# Designing a minibinder for a Flavobacterium XRE family transcriptional regulator

Target: MMSEEFLKKLGHNISVRAKAKFKTNLEFADACDIDETSIRRILKGKQNFSINIFLKICNALDIKMSELLSELNM

Starting binder: MSEEQKEFLEEFRKDLEESLANADDLKEVIETFAQMFPHQPPFGDEKFLKALAREALKIVKEIREKHKDPENKEAFEKFEAALEEAEQ

Folding the sequences together gives this model.
């Protein structure tokens, strides 16, 4: 899907926001309706993911996809 | 077209359709797809994506017919234009 560097930056930004709102990766994964293993890999930039999954993550974080992407200098 | 390319197009269509069905802001979804298409699997392979841009454009135009709200028109036109340029 994305370059390794892009995926790491995106995963880091998601992680920062997820830690501000949720106590655990499991709680975050439940809020996204995504399995915890996939969430852990996404946060580490180790997993290619669909835009629908990205949308689910952003909805759980109460943020627009465009806002998160703007932070990556895209 | 290779089996890998066919699988990519099937997943692209499904991803776009599901994202539009699940979104509150369809314009944002369309713009995000346009922005991220060059980075799609396999991991930004320009030759792979270029070969698929014509087929992806057909998919986008087909899906656009299901979403004729005027507020989404510009976003679809920009996505289509990006795919047309990628085809070159």
């Amino acid at each position: 899907m994305m370059s390794e560097e892009f995926l790491k930056k995106l995963g880091h930004n998601i992680s920062v926001r997820a830690k501000a709102k949720f106590k655990t990766n499991l709680e975050f994964a439940d809020a996204c309706d995504i399995d915890e293993t996939s969430i852990r890999r996404i946060l580490k930039g180790k997993q290619n993911f669909s835009i629908n999954i990205f949308l689910k993550i952003c909805n759980a974080l109460d943020i627009k996809m465009s806002e998160l992407l703007s932070e990556l200098n895209m | 077209m290779s089996e890998e390319q066919k699988e990519f197009l099937e997943e692209f269509r499904k991803d776009l359709e599901e994202s539009l069905a699940n979104a509150d802001d369809l314009k944002e979804v369309i713009e995000t797809f346009a922005q991220m298409f060059p980075h799609q699997p396999p991991f930004g392979d320009e030759k792979f994506l270029k070969a698929l841009a014509r087929e992806a454009l057909k998919i986008v135009k087909e899906i656009r017919e299901k979403h004729k709200d005027p507020e989404n028109k510009e976003a679809f036109e920009k996505f289509e234009a990006a795919l047309e340029e990628a085809e070159q």

All structures and binding effects here are computed, not measured, and may be mistaken.

## The binder's second helix and nearby loops

Trial 1. Binder Glu28 lies against target Lys64 and Met65 and hydrogen-bonds to the backbone of Met65 and Ser66. What does mutating Glu28 to Phe do?

Result: The mutation is predicted to be very harmful, leaving no reliable binding pose. A phenyl ring cannot replace those hydrogen bonds, which probably anchor the helix.

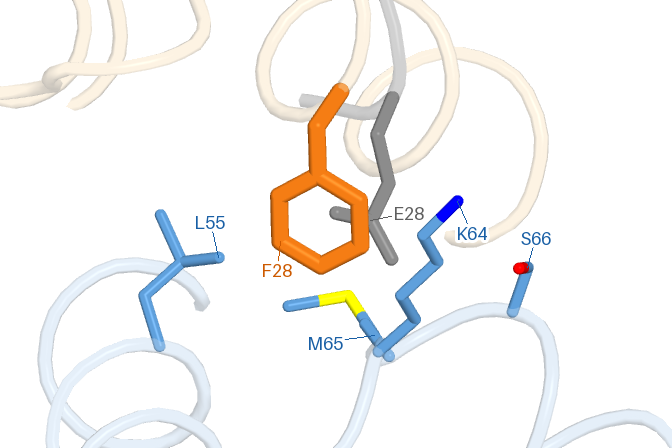
Glu28 to Phe near target Lys64, Met65 and Ser66, with the old side chain gray, the new one orange and target residues blue. Only one of the repeated predictions is pictured each time, with dashes for its possible hydrogen bonds; the text follows the consensus of the predictions, so the two can differ.

Trial 2. Binder Val29 grazes target Leu55 and Met65, His39 rests on target Met2 and Met74, and Phe43 brushes target Leu7. How do Val29 to Met, His39 to Tyr and Phe43 to Val fare together?

Result: A much weaker binder is expected, with no dependable pose. No single mutation can be blamed.

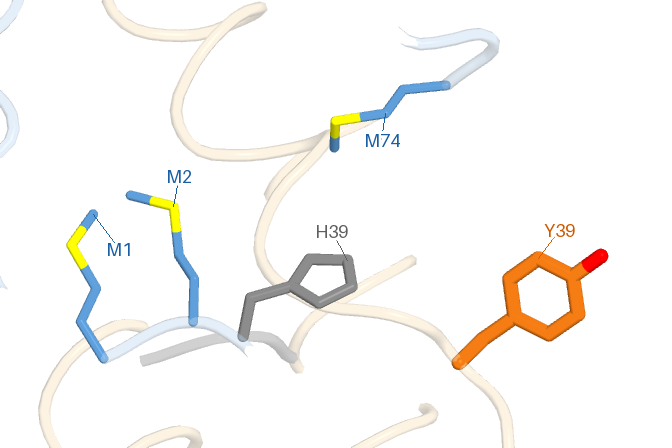
His39 to Tyr, laid onto the parent's pose, near target Met1, Met2 and Met74.

Trial 3. Binder Asp25, in a loop, only skims target Lys64. Does Asp25 to Ser matter?

Result: It is predicted to be harmless but no improvement, so it is not kept. Serine makes no lasting target contact, and there was apparently little to lose.

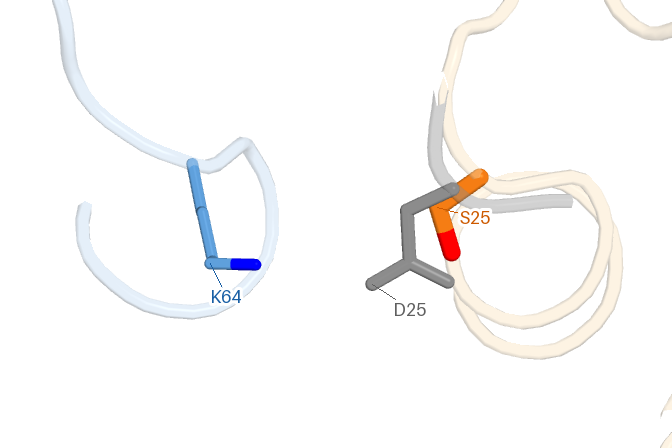
Asp25 to Ser beside target Lys64.

Trial 4. Binder Gln35 lightly touches target Leu69 and Met74. What follows from Gln35 to Asn?

Result: The shorter amide is predicted to be very harmful, and no convincing complex forms. Such faint contacts do not explain so large an effect.

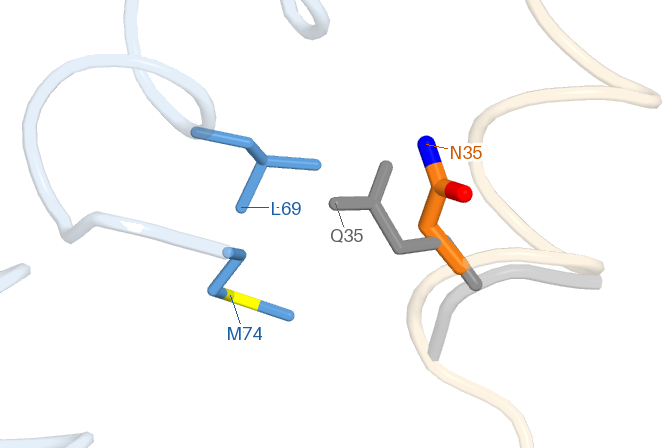
Gln35 to Asn, laid onto the parent's pose, near target Leu69 and Met74.

Trial 5. In the first helix, binder Phe8 has no stable target contact and Glu18 grazes target Asn52; Glu28 bonds to the target backbone. What about Phe8 to Tyr, Glu18 to Asn and Glu28 to Asp?

Result: This design is expected to be a stronger binder and becomes the parent. Tyr8 makes no lasting contact, while Asn18 settles against target Asn52. Asp28 keeps the backbone bonds and adds a hydrogen bond to target Ser66. Binder Asp25 gains a salt bridge to target Lys64, and binder Ala23 and Val29 pack against target Leu55 and Met65, respectively. The shorter acid may draw the helix closer, but the mutations share the credit.

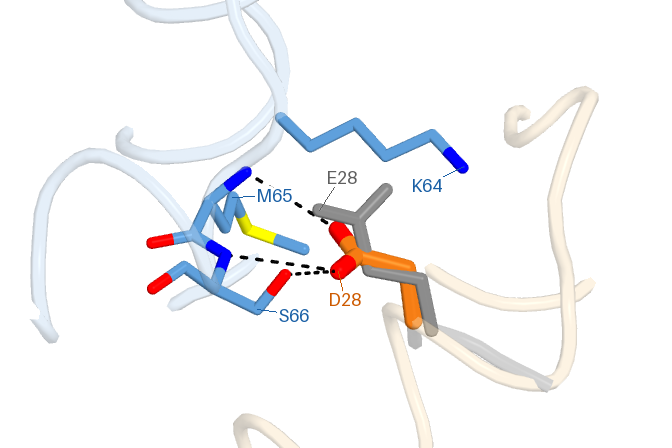
Glu28 to Asp with target Lys64, Met65 and Ser66.

Trial 6. Binder Phe43 now leans on target Ser3 and Leu7. What is the effect of Phe43 to Tyr?

Result: The change is predicted to be harmless, without benefit, and the parent stays. Tyr43 holds no steady contact, suggesting that this loop's packing contributes little.

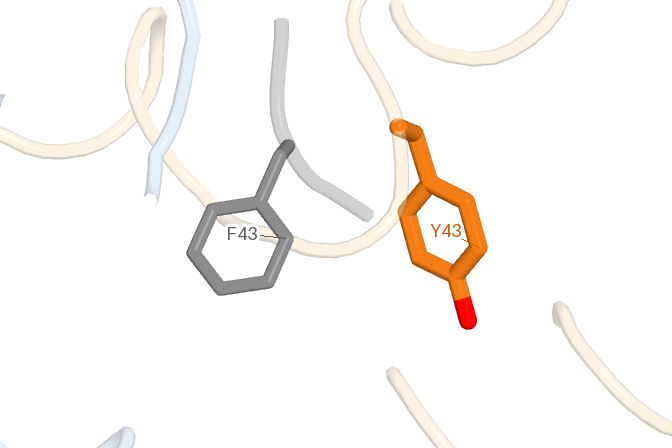
Phe43 to Tyr, with the old binder laid onto the new pose and no target residue close enough to draw.

## Facing target Ile51, Phe54 and Leu69

Trial 7. Binder Thr32 nestles among target Ile51, Phe54, Met65 and Leu69; binder Phe33 touches Ile51, and Gln35 touches Leu69. How do Thr32 to Glu, Phe33 to Ser and Gln35 to Trp perform?

Result: The set is predicted to be very harmful, with no trustworthy pose. Burying a charge, removing a ring and adding bulk could each disturb this hydrophobic surface.

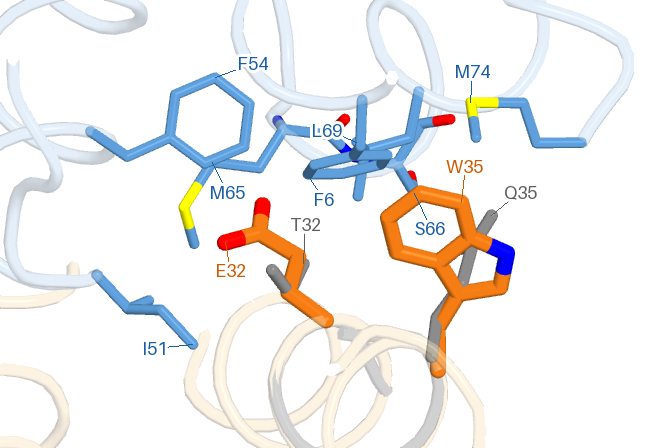
Thr32 to Glu and Gln35 to Trp, laid onto the parent's pose, near target Ile51, Phe54, Met65 and Leu69.

Trial 8. With binder Thr32 in that same pocket, what does Thr32 to Tyr do alone?

Result: Expect a far weaker binder, again without a reliable pose. The pocket probably has room only for a small side chain.

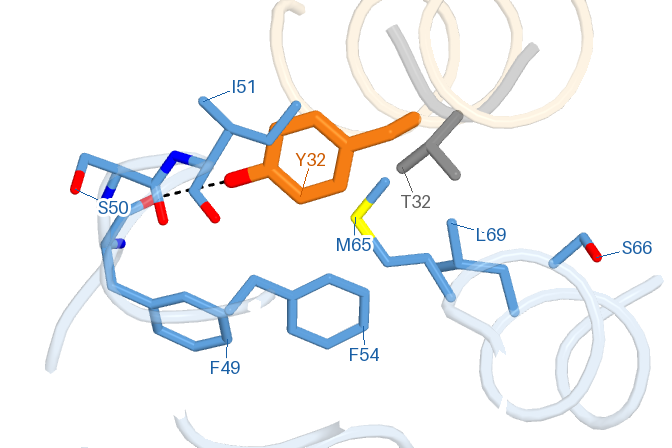
Thr32 to Tyr among target Ile51, Phe54, Met65 and Leu69.

Trial 9. Binder Met36 packs against target Phe6, Ile51, Phe54 and Leu69. How does Met36 to Phe compare?

Result: It is predicted to be harmful. Phe36 reaches the same residues, so the contacts do not show why; flexible methionine may fit more closely than a rigid ring.

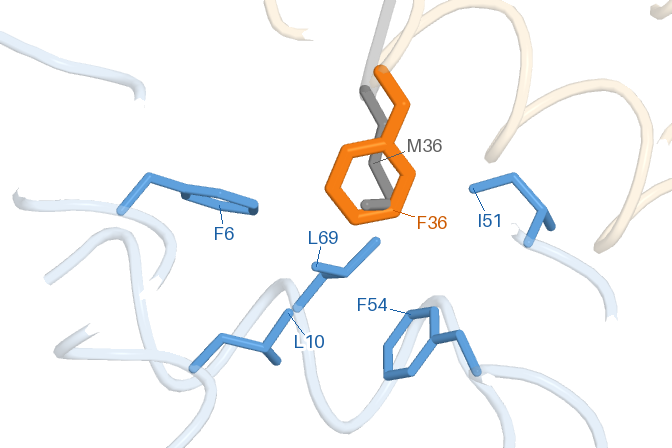
Met36 to Phe among target Phe6, Leu10, Ile51, Phe54 and Leu69.

## Around target Ser66 and Asn52

Trial 10. Binder Asp28 hydrogen-bonds to target Met65 and Ser66, Phe43 rests on target Ser3 and Leu7, and Gly44's backbone bonds to that Ser3. What comes of Asp28 to Ser, Phe43 to Leu and Gly44 to Ser?

Result: A far weaker binder is expected, and no pose is convincing. With two regions altered, this trial cannot locate the cause.

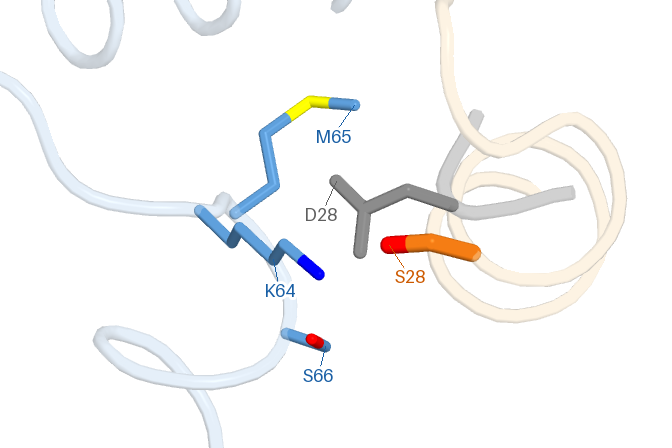
Asp28 to Ser near target Lys64, Met65 and Ser66.

Trial 11. Binder Asp28 also packs against target Lys64. What happens with only Asp28 to Ser?

Result: Even alone, it is predicted to be very harmful. Ser28 still bonds to target Ser66 but loses the backbone bonds and Lys64 packing. Binder His39 gains a hydrogen bond to target Ser3, while binder Asp15 and Asn18 lose contacts along target Ser50 to Asn52. The carboxylate seems to position the whole binder.

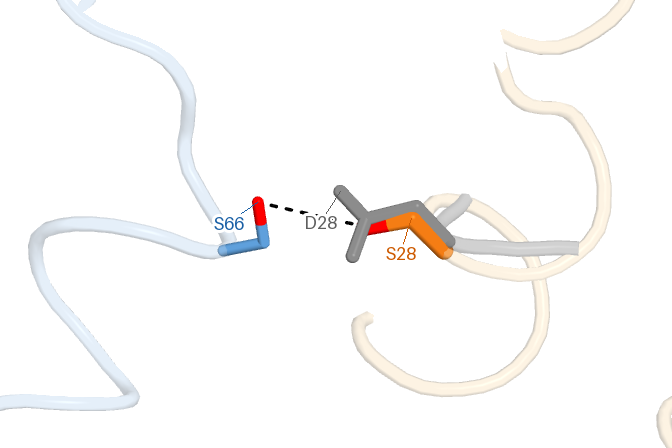
Asp28 to Ser beside target Ser66, with the old binder laid onto the new pose.

Trial 12. Binder Ser19, in the first helix, hydrogen-bonds to the backbone of target Asn52. What does Ser19 to Thr change?

Result: The mutation is predicted to be helpful and is carried forward. Thr19 keeps the bond and packs against target Ile51, Asn52 and Leu55, although binder Asn18 loses its packing on Asn52. The added methyl likely fills a hydrophobic gap.

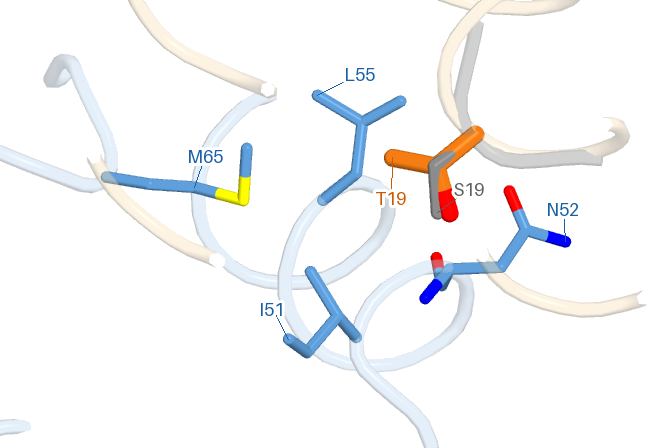
Ser19 to Thr with target Ile51, Asn52, Leu55 and Met65.

Trial 13. Binder Thr19 and Asp28 both bond to the target backbone, while Glu31 grazes target Ser66. What of Thr19 to Glu, Asp28 to Glu and Glu31 to Ser?

Result: Together they are predicted to be very harmful, leaving no dependable pose. The starting design accommodated Glu28, so a long, charged residue in Thr19's snug site is a plausible but unproven culprit.

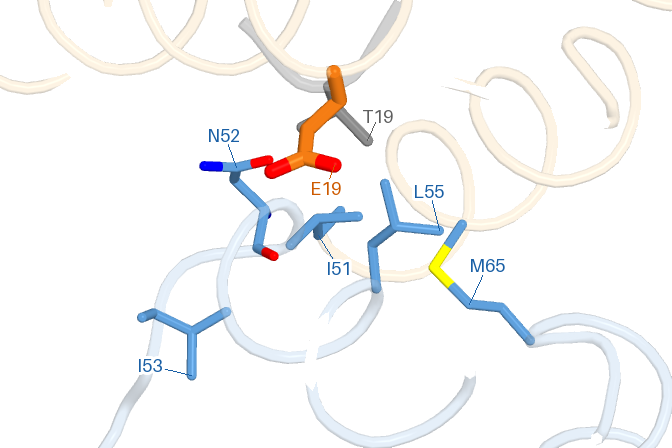
Thr19 to Glu, laid onto the parent's pose, near target Ile51, Asn52 and Leu55.

## The hydrophobic patch and its rim

Trial 14. Binder Gln35 lies against target Leu69. How does Gln35 to Met fare?

Result: The variant is expected to be a stronger binder and becomes the parent. Met35 packs against target Ser66 and Leu69, and binder Glu31 now also rests on Ser66. A long, flexible, nonpolar chain probably covers the leucine better than either amide tried.

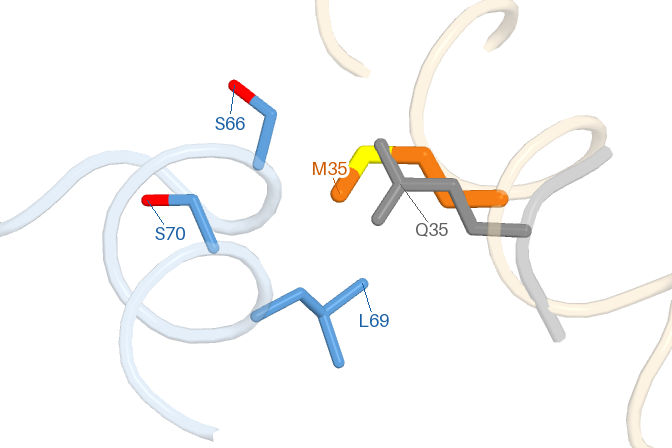
Gln35 to Met with target Ser66, Leu69 and Ser70.

Trial 15. Binder Phe33 contacts target Ile51. What is the effect of Phe33 to His?

Result: The swap is predicted to be harmful. His33 still touches target Ile51, but its smaller, polar ring is probably a poorer partner for isoleucine.

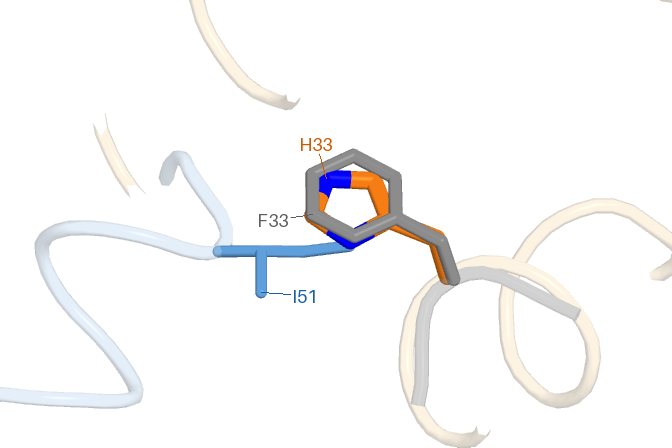
Phe33 to His beside target Ile51.

Trial 16. Binder Asn18 brushes target Asn52, Asp25 forms a salt bridge with target Lys64, and His39 packs against target Phe6 and Met74. What do Asn18 to Glu, Asp25 to Asn and His39 to Phe do?

Result: A weaker binder is expected. Glu18 packs against and hydrogen-bonds to target Asn52, but Asn25 loses the salt bridge and Phe39 keeps only target Phe6. Binder Met36 and Pro41 also lose target Met2 and Met1, respectively. These losses may outweigh the gain, though their shares are unknown.

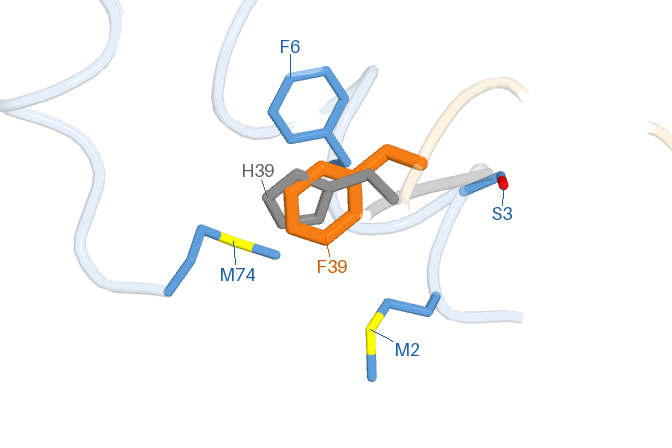
His39 to Phe near target Met2, Ser3, Phe6 and Met74.

## What this target wants

The best design, from trial 14, carries Phe8 to Tyr, Glu18 to Asn, Ser19 to Thr, Glu28 to Asp and Gln35 to Met. It is expected to be a much stronger binder than the starting design.

Final binder: MSEEQKEYLEEFRKDLENTLANADDLKDVIETFAMMFPHQPPFGDEKFLKALAREALKIVKEIREKHKDPENKEAFEKFEAALEEAEQ

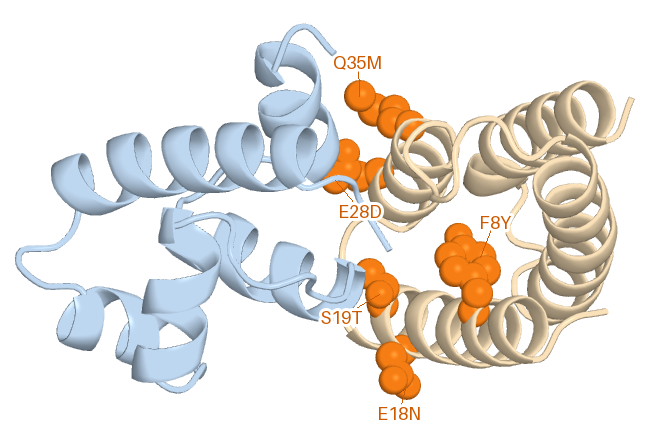
The final complex, with the target pale blue, the binder pale orange and side chains that differ from the start as orange spheres.

The predictions favor a close hydrophobic fit between two polar anchors. One anchor is an acid at binder position 28, Asp in the best design, bonding to the backbone of target Met65 and Ser66. The other is binder Asp15 and Thr19, bonding to the backbone around target Ile51 and Asn52, supported by binder Asn22.

Between them, the target's patch of Phe6, Ile51, Phe54, Met65 and Leu69 favors a small Thr at binder position 32, a nonpolar Phe at 33, and flexible Met at 35 and 36. The binder loop at position 43 tolerates Tyr as well as Phe.

The predictions argue against losing the carboxylate at binder position 28, placing large rings at 32 or 36, making 33 polar, or shortening 35 to Asn.